# A Nanobody on a YceI-like Domain: Reading an Interface Change by Change

## The Covered Surface

The surface at issue is a mixed one. Strands offer amide, acidic and small aliphatic side chains, and a neighboring loop adds alanines, a lysine and a proline. It belongs to a lipid/polyisoprenoid-binding YceI-like domain-containing protein, and the binder laid across it is a nanobody. Every structure here, and every effect on binding, was computed and not measured in a laboratory. Residues are numbered sequentially along each chain, not by an antibody scheme.

Target: MFKTLAIAGLSLSSVVMSNAAHADWQLVNDKSQLSFVSIKKDAIAEAHHFTNIEGKLSERGTFSVNVDLTSAETLIPIRNERLTQFVFEAAKFPSAILTADLSAQLNTIKQPGQYVLKDLEAELDFHGNKKPLKINVLVSSAENGDLSVSSFSPVIVNSEDFGVTEGVKKLQQLAGLPSVATAVPVTFALTLKKQ

Starting nanobody: QVQLQESGGGLVQAGESLRLSCAASGGTLSRYIMGWFRQAPGKEREFVASIIWDFGITYAMDFVKGRFTISRDNSKNTLYLQMNSLKPEDTAVYYCAAGRRFAVLSNEENYDYWGQGTQVTVSS

The predicted pose of the binder on its target:
């Protein structure tokens, strides 16, 4: 039996499969931000962000956000470098990846409106550690099918859970600071354009 | 658009040193992570070391840590791998690679540009 199934099965049906592999929503980097807060000297809070993030939501409800850990921006160049080297170790772990399965919510959040999703199950892969998280998000669905996804409450990232506490202490030492908090609030406002 | 060319390979005795170079042309390496990979005969290509071009921050795998040093010269647009205390098991074709994607560094699919490779042979 001539098994040319790769050509016939993939070439013509692949027109439909190519569309099915396309992400239904893609994050617009310039209209999105993910921020984290550092606290030094017990009381001095500063907000920072990453300048390069990516994200997508598939037609099956697979949601992901990929954070370029080399893109941390604190407005202090040496601090950016020290975070990248000692906290993120981004030459080894260049990205943080959050994933969530929204298949159960997808048909609801596609309709125009605002939806609060509390205790959404997610997984954060950061510094070589994959940990489950529960996050609270507000989803706003526009008439044109675009989505915005924002933190309804901050996500708290504990340095110990991801093996970065020693890196935070190294940063504290290099900066000559008496203290730096190891629990880190994270907020986000993400724009997802319908494809 | 970025083109990478390795050089500096050759035949050496165990315990000796070599420095590999990887010259980049046709584009800027800003925001790139550069890596060295190697492929021994009959084996899959394996990750050796990486450098964040903009910062010069490096990582090396344990099997070469302390012996191999990755570095770069921004003015020459050139990546280096200094290989000291070479062993016969370091015999391989060495490849440099450049990637702007921020996924797993050891995954070859995350590197957009590759050199042709340079042979390193370490005799006992």
């Amino acid at each position: 039996m001539f098994k040319t199934l790769a050509i016939a099965g993939l070439s013509l049906s692949s027109v439909v499969m190519s569309n099915a592999a396309h992400a239904d929503w893609q994050l617009v980097n310039d209209k999105s931000q993910l921020s984290f807060v550092s606290i030094k000297k017990d009381a001095i809070a500063e907000a920072h962000h990453f300048t390069n993030i990516e994200g997508k939501l598939s037609e099956r409800g697979t949601f992901s956000v990929n954070v370029d850990l080399t893109s941390a921006e604190t407005l202090i160049p040496i601090r950016n470098e020290r975070l990248t080297q000692f906290v993120f170790e981004a030459a080894k772990f260049p990205s943080a990846i959050l994933t969530a399965d929204l298949s159960a919510q997808l048909n609801t959040i596609k309709q125009p409106g605002q939806y609060v999703l509390k205790d959404l199950e997610a997984e954060l892969d950061f510094h070589g550690n994959k940990k489950p998280l529960k996050i609270n998000v507000l989803v706003s669905s526009a008439e044109n099918g675009d989505l915005s996804v924002s933190s309804f409450s901050p996500v708290i990232v504990n340095s110990e859970d991801f093996g970065v506490t020693e890196g935070v202490k190294k940063l504290q030492q290099l900066a000559g600071l008496p203290s730096v908090a190891t629990a880190v609030p994270v907020t986000f406002a993400l724009t997802l354009k319908k494809q | 658009q970025v083109q990478l060319q390795e050089s500096g390979g050759g035949l050496v005795q165990a315990g000796e040193s070599l420095r590999l170079s990887c010259a980049a042309s046709g584009g800027t390496l800003s925001r790139y992570i550069m890596g060295w990979f190697r492929q021994a005969p009959g084996k899959e290509r394996e990750f050796v070391a990486s450098i964040i071009w903009d910062f010069g921050i490096t990582y090396a795998m344990d099997f070469v840590k302390g012996r191999f040093t990755i570095s770069r010269d921004n003015s020459k647009n050139t990546l280096y791998l200094q290989m000291n205390s070479l062993k016969p098991e370091d015999t391989a074709v060495y490849y440099c690679a450049a990637g702007r994607r921020f996924a797993v560094l050891s995954n070859e699919e995350n590197y957009d540009y590759w050199g042709q490779g340079t042979q390193v042979t370490v005799s006992s």

In the starting model, the binder's Phe102, in CDR3, packed against the target's Asn52, Glu54, Asn66, Val67, Asp68 and Ser95. CDR2 lay over the target's Thr70, Ala90, Ala91 and Lys92, and reached Glu81, Thr84 and Gln85. From CDR1, the binder's Ile33 met the target's Pro94.

## CDR3 against the Strands

The first mutant carried three changes in CDR3: R101F, F102A and S106E. Its interaction with the target was predicted to gain strength over the starting design, and it became the incumbent. The binder shifted, and Phe101 took over most of the strand surface that Phe102 had covered. Ala102 kept backbone hydrogen bonds to the target's Ser95, while the binder's Arg100 gained a salt bridge with the target's Glu54. Glu106 made no steady contact. The aromatic ring seems to suit this surface better from position 101, though the three changes were not separated.

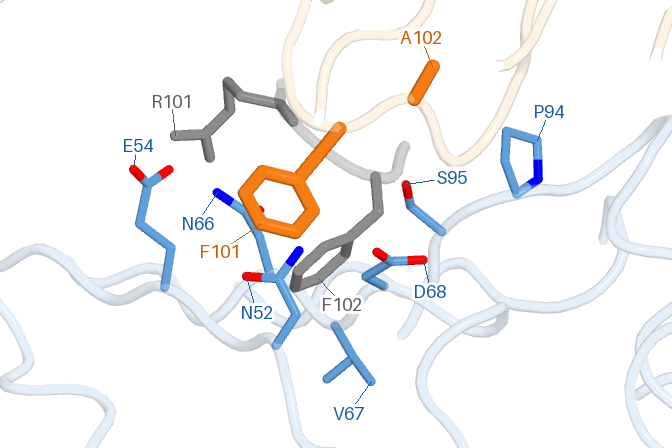
R101F and F102A, with the old side chains gray, the new ones orange and the target's residues, among them Asn52, Glu54, Asp68 and Ser95, blue; the old binder is laid onto the new pose. These views use one predicted model apiece and draw its polar contacts as dashes; a bond that most other predictions lack is treated as absent in the text.

The next mutant made a single change, A103S. It was predicted to be a much poorer binder than the incumbent, which stayed in place. Ala103 had packed on the target's Ile97 and Asp125; with serine, the model gave no placement that could be trusted. Serine is only slightly larger than alanine but is polar, which may suit a site beside Ile97 poorly.

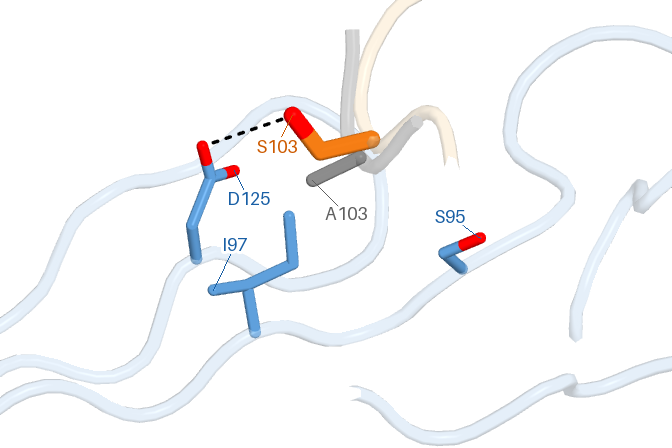
A103S, with the target's Ser95, Ile97 and Asp125.

## CDR2 over the Alanine and Lysine Loop

Y59I and A102R were tried together, joining a CDR2 change to one in CDR3. Due to this pair, the interaction was predicted to be badly undermined, and the incumbent was retained. Tyr59 had packed on the target's Lys92, and Ala102 had held its backbone bonds to Ser95. Neither contact could be followed into a reliable new pose. Arginine is far bulkier than alanine and carries a charge, so it may have crowded the site, but the pair does not show which change did the harm.

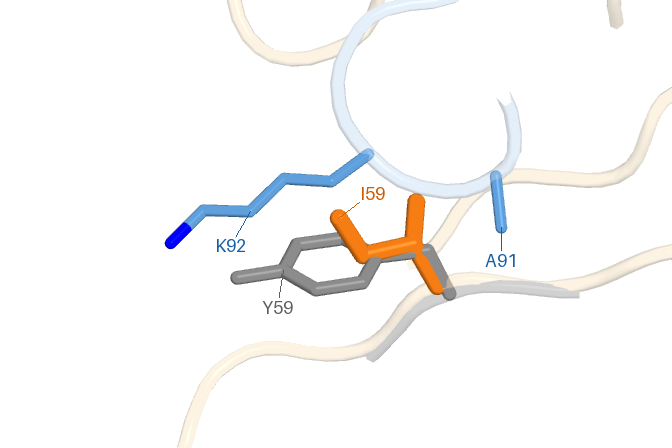
Y59I, laid onto the earlier design's pose, with the target's Ala91 and Lys92.

I57L stood alone in the next mutant. What it did to predicted binding was strengthen it, and leucine was carried forward into a new incumbent. Isoleucine and leucine are equally greasy and differ only in shape. Both packed on the target's Ala91, so the listed contacts do not explain the gain.

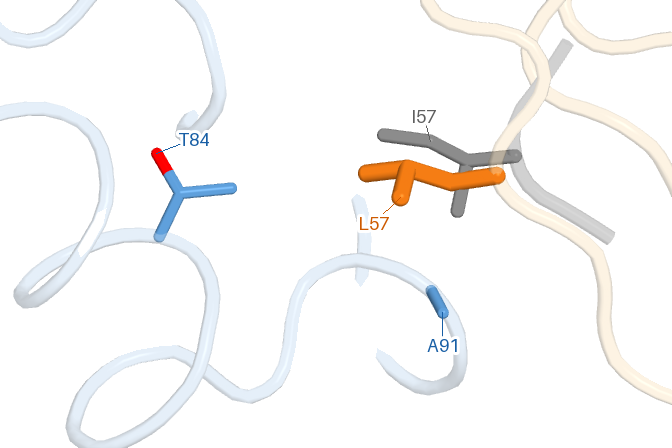
I57L, with the target's Thr84 and Ala91.

## The Far Side of CDR3

N107R placed a positive charge late in CDR3. For this mutant, the predicted strength of binding shrank, and asparagine was kept. Asn107 had made no steady contact. Arg107 came close to the target's Lys130, and the binder's pose shifted. Repulsion between two positive charges is a reasonable inference for the loss.

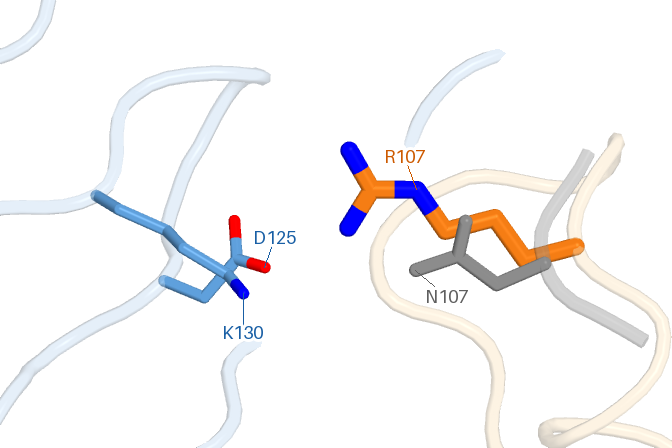
N107R, with the target's Asp125 and Lys130.

## CDR1 and CDR2 around Asn52 and Pro94

I52W replaced a mid-sized aliphatic residue in CDR2 with the largest aromatic one. The mutant's interaction was predicted to lose a great deal of strength against the incumbent, which was unchanged. Ile52 had touched the target's Thr70, Ala90, Ala91 and Pro94 only lightly. Tryptophan left no dependable pose to compare. Its bulk was probably too much for this spot.

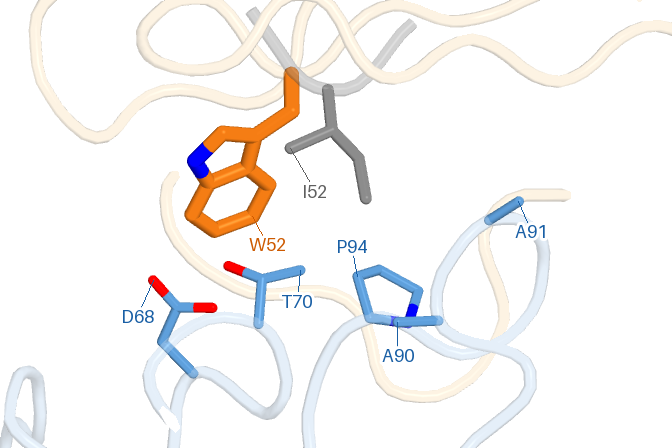
I52W, with the target's Asp68, Thr70, Ala90, Ala91 and Pro94.

The following mutant combined R31Q in CDR1, I52L in CDR2 and F101V in CDR3. It was predicted to be a far poorer binder than the incumbent, so none of the three was kept. Arg31 had packed on and hydrogen-bonded to the target's Asn52, Ile52 had its light contacts, and Phe101 covered the strands. The new model was too uncertain to show what replaced them. Glutamine is shorter than arginine and uncharged, which may have weakened the hold on Asn52, but blame cannot be divided among the three.

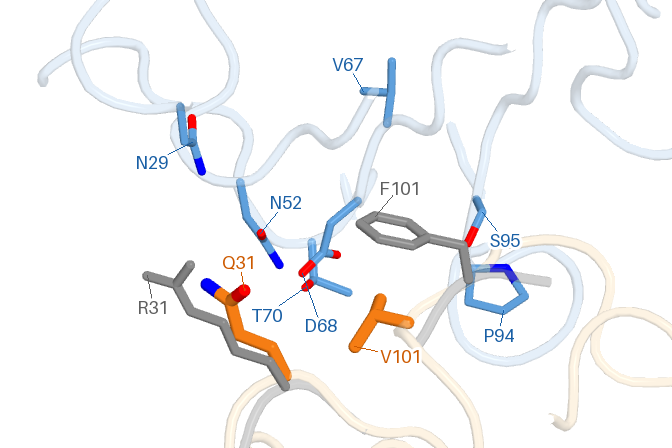
R31Q and F101V, laid onto the earlier design's pose, with the target's Asn29, Asn52, Asp68, Pro94 and Ser95.

F55I, F101K and A103M came next as a set. Due to these changes, the interaction was predicted to be severely undermined, and the incumbent stood. Before them, Phe55 packed on the target's Thr70, Phe101 on the strands from Glu54 to Ser95, and Ala103 on Ile97 and Asp125. Their replacements had no settled positions. Methionine is much larger than alanine and may not have fitted at 103, although the other two changes could equally have contributed.

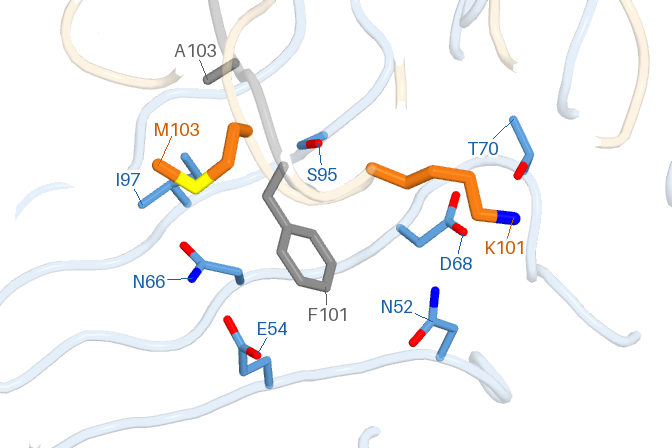
F101K and A103M, laid onto the earlier design's pose, with the target's Asn52, Glu54, Asn66, Ser95 and Ile97.

Another triple mutant held R31Y, Y59I and N110D. What this set did to predicted binding was weaken it greatly, and it was set aside. Arg31 and Tyr59 had been in contact with the target's Asn52 and Lys92 respectively, whereas Asn110 had no steady partner. The altered complex could not be modelled with confidence. Losing arginine's charge at 31 and the aromatic ring at 59 may both have counted.

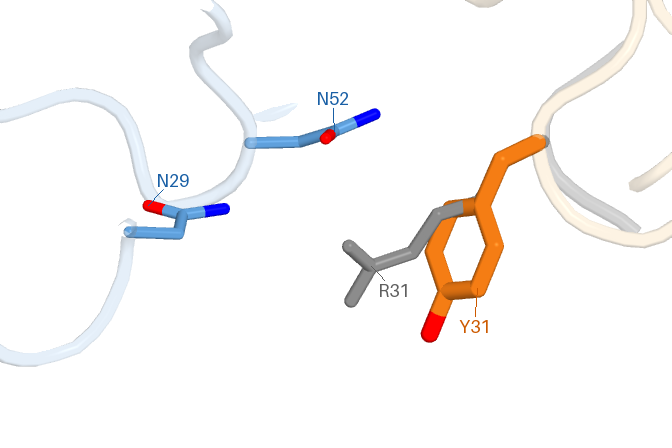
R31Y, laid onto the earlier design's pose, with the target's Asn29 and Asn52.

## CDR3 beside Ser95

A102Y tested a large aromatic residue where the incumbent had alanine. For this mutant, the predicted strength of binding shrank sharply, and alanine remained. Ala102's backbone had been hydrogen-bonded to the target's Ser95, an arrangement the new model did not reliably reproduce. The likeliest reason is tyrosine's size. The starting design did carry phenylalanine here, but in a different pose, before Phe101 occupied the strands.

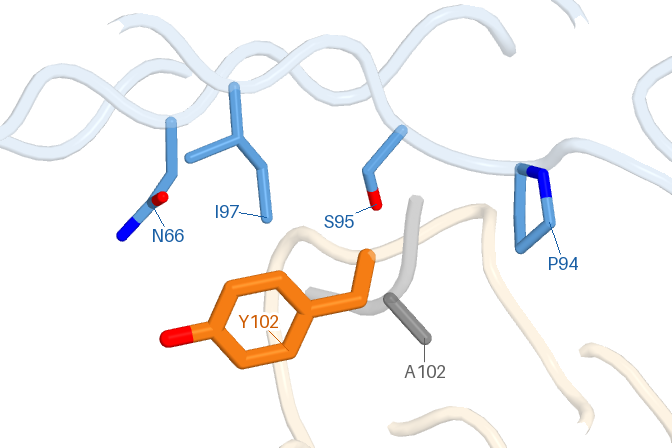
A102Y, laid onto the earlier design's pose, with the target's Asn66, Pro94, Ser95 and Ile97.

F101L and L105H were then paired. The mutant's interaction was predicted to lose much of its strength against the incumbent, which again went forward. Phe101 had spanned the target's Glu54, Asn66, Val67, Asp68 and Ser95, and Leu105 had packed on Lys92 and Pro94. No firm pose showed what followed. Histidine is more polar than leucine and so may suit Pro94 less well, but the loss of the aromatic ring at 101 is an equally open explanation.

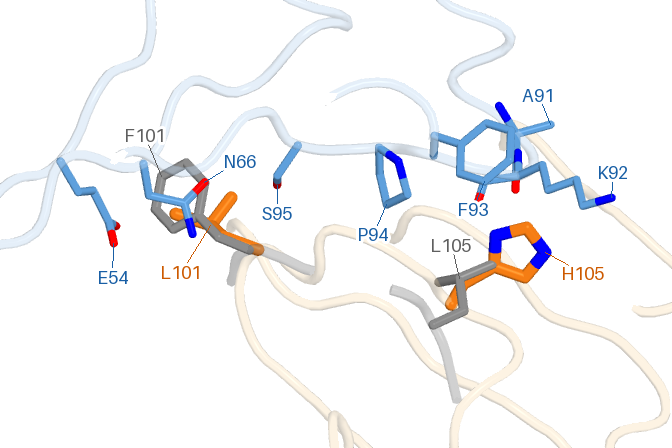
F101L and L105H, with the target's Glu54, Asn66, Lys92, Phe93, Pro94 and Ser95.

F101S and A103L changed two CDR3 neighbors in opposite directions, one to a smaller side chain and one to a larger. The mutant was predicted to be a far poorer binder than the incumbent, and neither change was adopted. The strand contacts of Phe101 and those of Ala103 with the target's Ile97 and Asp125 were both left unresolved. Serine offers little surface for packing, which may explain part of the loss, but leucine's added bulk cannot be excluded.

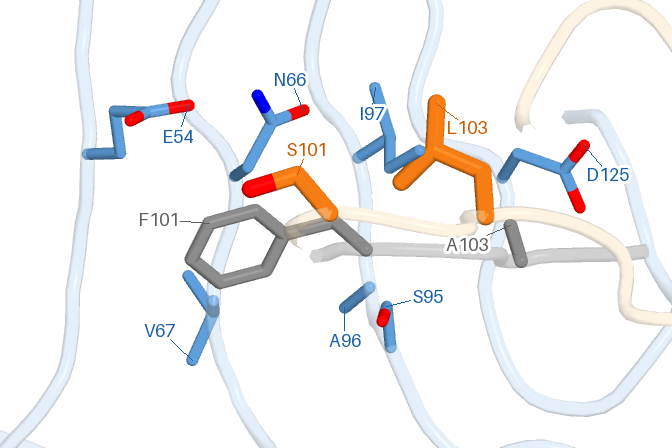
F101S and A103L, laid onto the earlier design's pose, with the target's Glu54, Asn66, Ser95, Ile97 and Asp125.

## Arg31 and Asn52

R31I altered CDR1 alone. Due to this change, the interaction was predicted to be gravely undermined, and arginine stayed. Arg31 had both packed on and hydrogen-bonded to the target's Asn52. Isoleucine's side chain cannot form a hydrogen bond, a probable reason for the loss, although the uncertain new pose prevents a direct comparison.

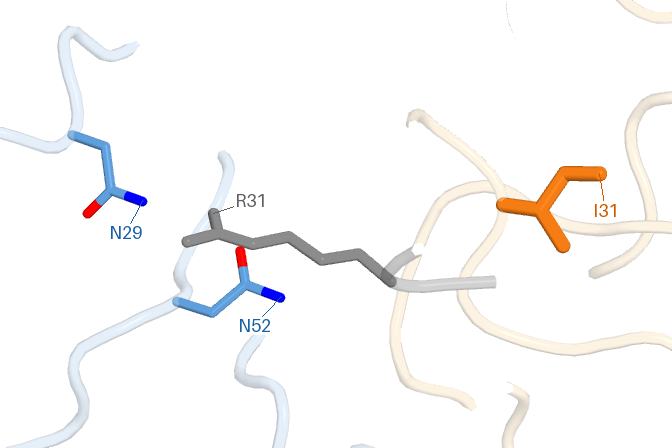
R31I, laid onto the earlier design's pose, with the target's Asn29 and Asn52.

## Around Lys92 and Phe93

T58P introduced a proline into CDR2. What it did to predicted binding was leave it about as it was, and the incumbent kept its threonine. Either residue only grazed the target's Ala91. Tyr59 gained packing on Ala91, without a clear benefit. A position with so little contact might be expected to matter little.

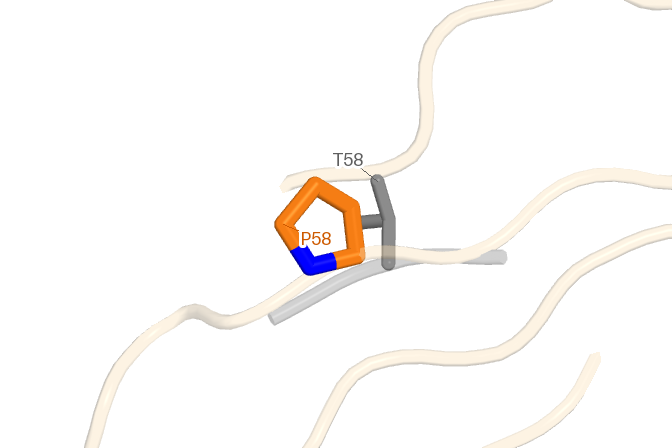
T58P, with no target residue close enough to be drawn.

G99V and V104N were introduced together in CDR3. For this mutant, the predicted strength of binding grew, and both changes entered a new incumbent. Val99, like Gly99, had no steady contact. Val104 had only brushed the target's Asp125, whereas Asn104 packed on Phe93. Nearby, Leu105 gained a backbone-to-backbone hydrogen bond with Lys92, Glu106 packed on Lys92, and Tyr59 packed on Ala91. These added contacts plausibly account for the gain, but the share due to each change is unknown.

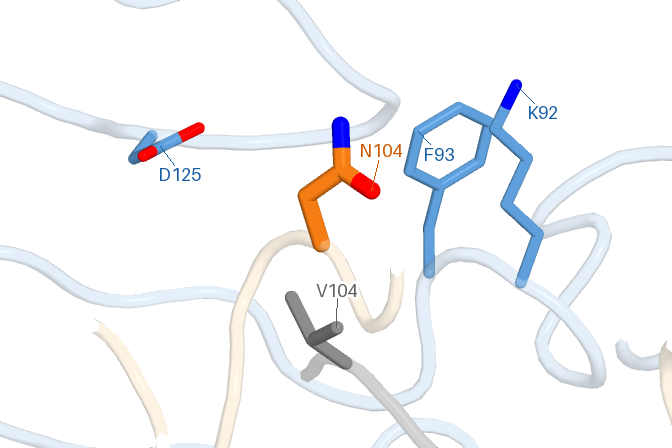
V104N, with the target's Lys92, Phe93 and Asp125.

Y59E exchanged an aromatic residue for an acidic one. The mutant's interaction was predicted to lose strength against the incumbent, and tyrosine was retained. Glu59 still packed on the target's Ala91 and Lys92, but the binder's Glu106 lost its packing on Lys92. Glutamate's charge is opposite to lysine's, yet that did not make up for the change. The missing aromatic surface is a likely cause.

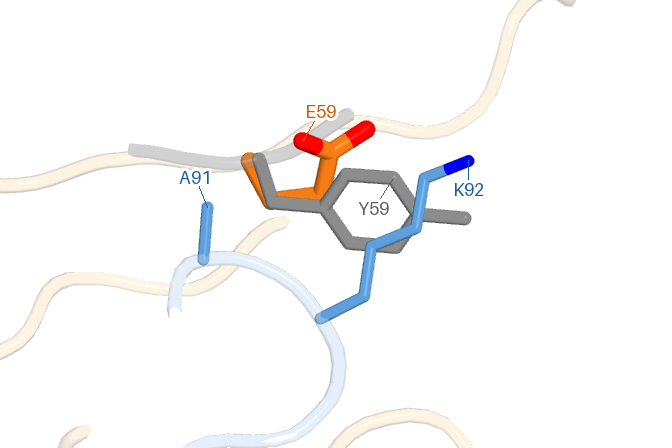
Y59E, with the target's Ala91 and Lys92.

L105V trimmed a CDR3 side chain slightly. The mutant was predicted to be a better binder than the incumbent, and took its place. Val105 kept everything Leu105 had: the backbone bond with the target's Lys92 and packing on Lys92 and Pro94. Glu106 no longer packed on Lys92, so the contacts give no reason for the improvement.

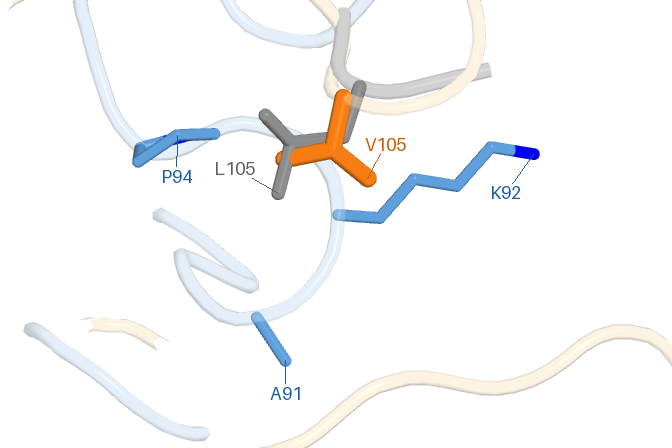
L105V, with the target's Ala91, Lys92 and Pro94.

## CDR2 and CDR3 Together

F55K, F101V and A102S spanned both loops. Due to these changes, the interaction was predicted to be essentially undisturbed, and the incumbent was not replaced. Phe55 had packed on the target's Thr84; Lys55 instead hydrogen-bonded to Thr70. Val101 kept only Asn66 from Phe101's broad contact, while Ser102 preserved the backbone bonds to Ser95. Gains at 55 may have offset losses at 101, though the set cannot prove it.

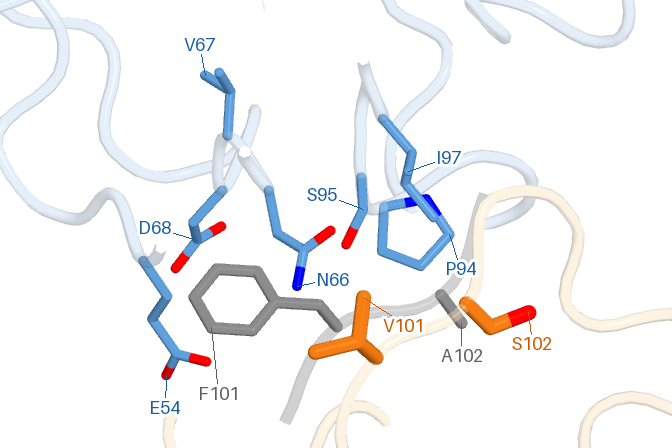
F101V and A102S, with the target's Glu54, Asn66, Asp68, Ser95 and Ile97.

The best design overall was therefore the incumbent that L105V had produced. It was predicted to bind far more strongly than the starting nanobody, and its modelled interface was confident.

Final nanobody: QVQLQESGGGLVQAGESLRLSCAASGGTLSRYIMGWFRQAPGKEREFVASIIWDFGLTYAMDFVKGRFTISRDNSKNTLYLQMNSLKPEDTAVYYCAAVRFAANVENEENYDYWGQGTQVTVSS

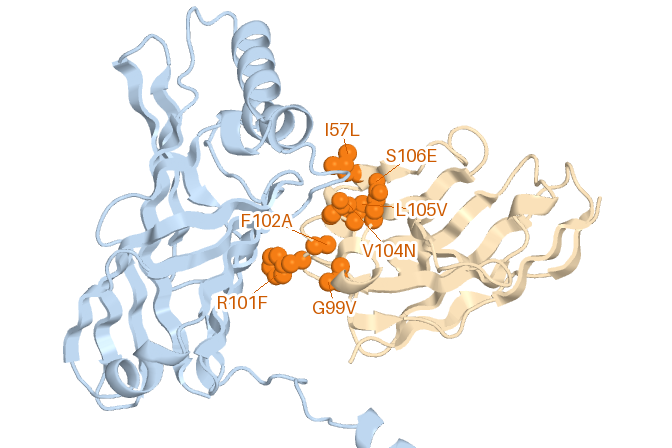
The whole final complex, with the target pale blue, the binder pale orange and the side chains that differ from the start shown as orange spheres.

## What This Target Wants from a Binder

The predictions favor an aromatic residue at binder position 101, spread over the target's Glu54, Asn66, Val67, Asp68 and Ser95. Leucine, serine and lysine appeared there only in mutants that fared far worse, always with other changes. Valine failed in one set and was tolerated in another, so phenylalanine is favored but not proven essential.

Beside it, position 102 favors a small residue whose backbone can bond to Ser95. Alanine served well, serine was tolerated in a set, and tyrosine alone was very costly. Position 103 favors alanine against Ile97 and Asp125: serine alone was heavily penalized, and larger residues failed in company.

Arginine at 31 is favored for its contact with Asn52, since isoleucine alone brought a large predicted loss. Tyrosine at 59 suits Ala91 and Lys92 better than glutamate; isoleucine there was never tested alone. At 52, tryptophan is best avoided, and isoleucine is the safer choice. Leucine at 57 and valine at 105 are favored, for reasons the contacts do not reveal.

Asparagine at 104 can pack on Phe93, but its benefit was seen only alongside G99V. In the final model, Glu106 formed a salt bridge with Lys92, and Arg100 formed one with Glu54; both pair opposite charges sensibly, but neither was tested in isolation. A positive charge at 107, close to Lys130, is best avoided.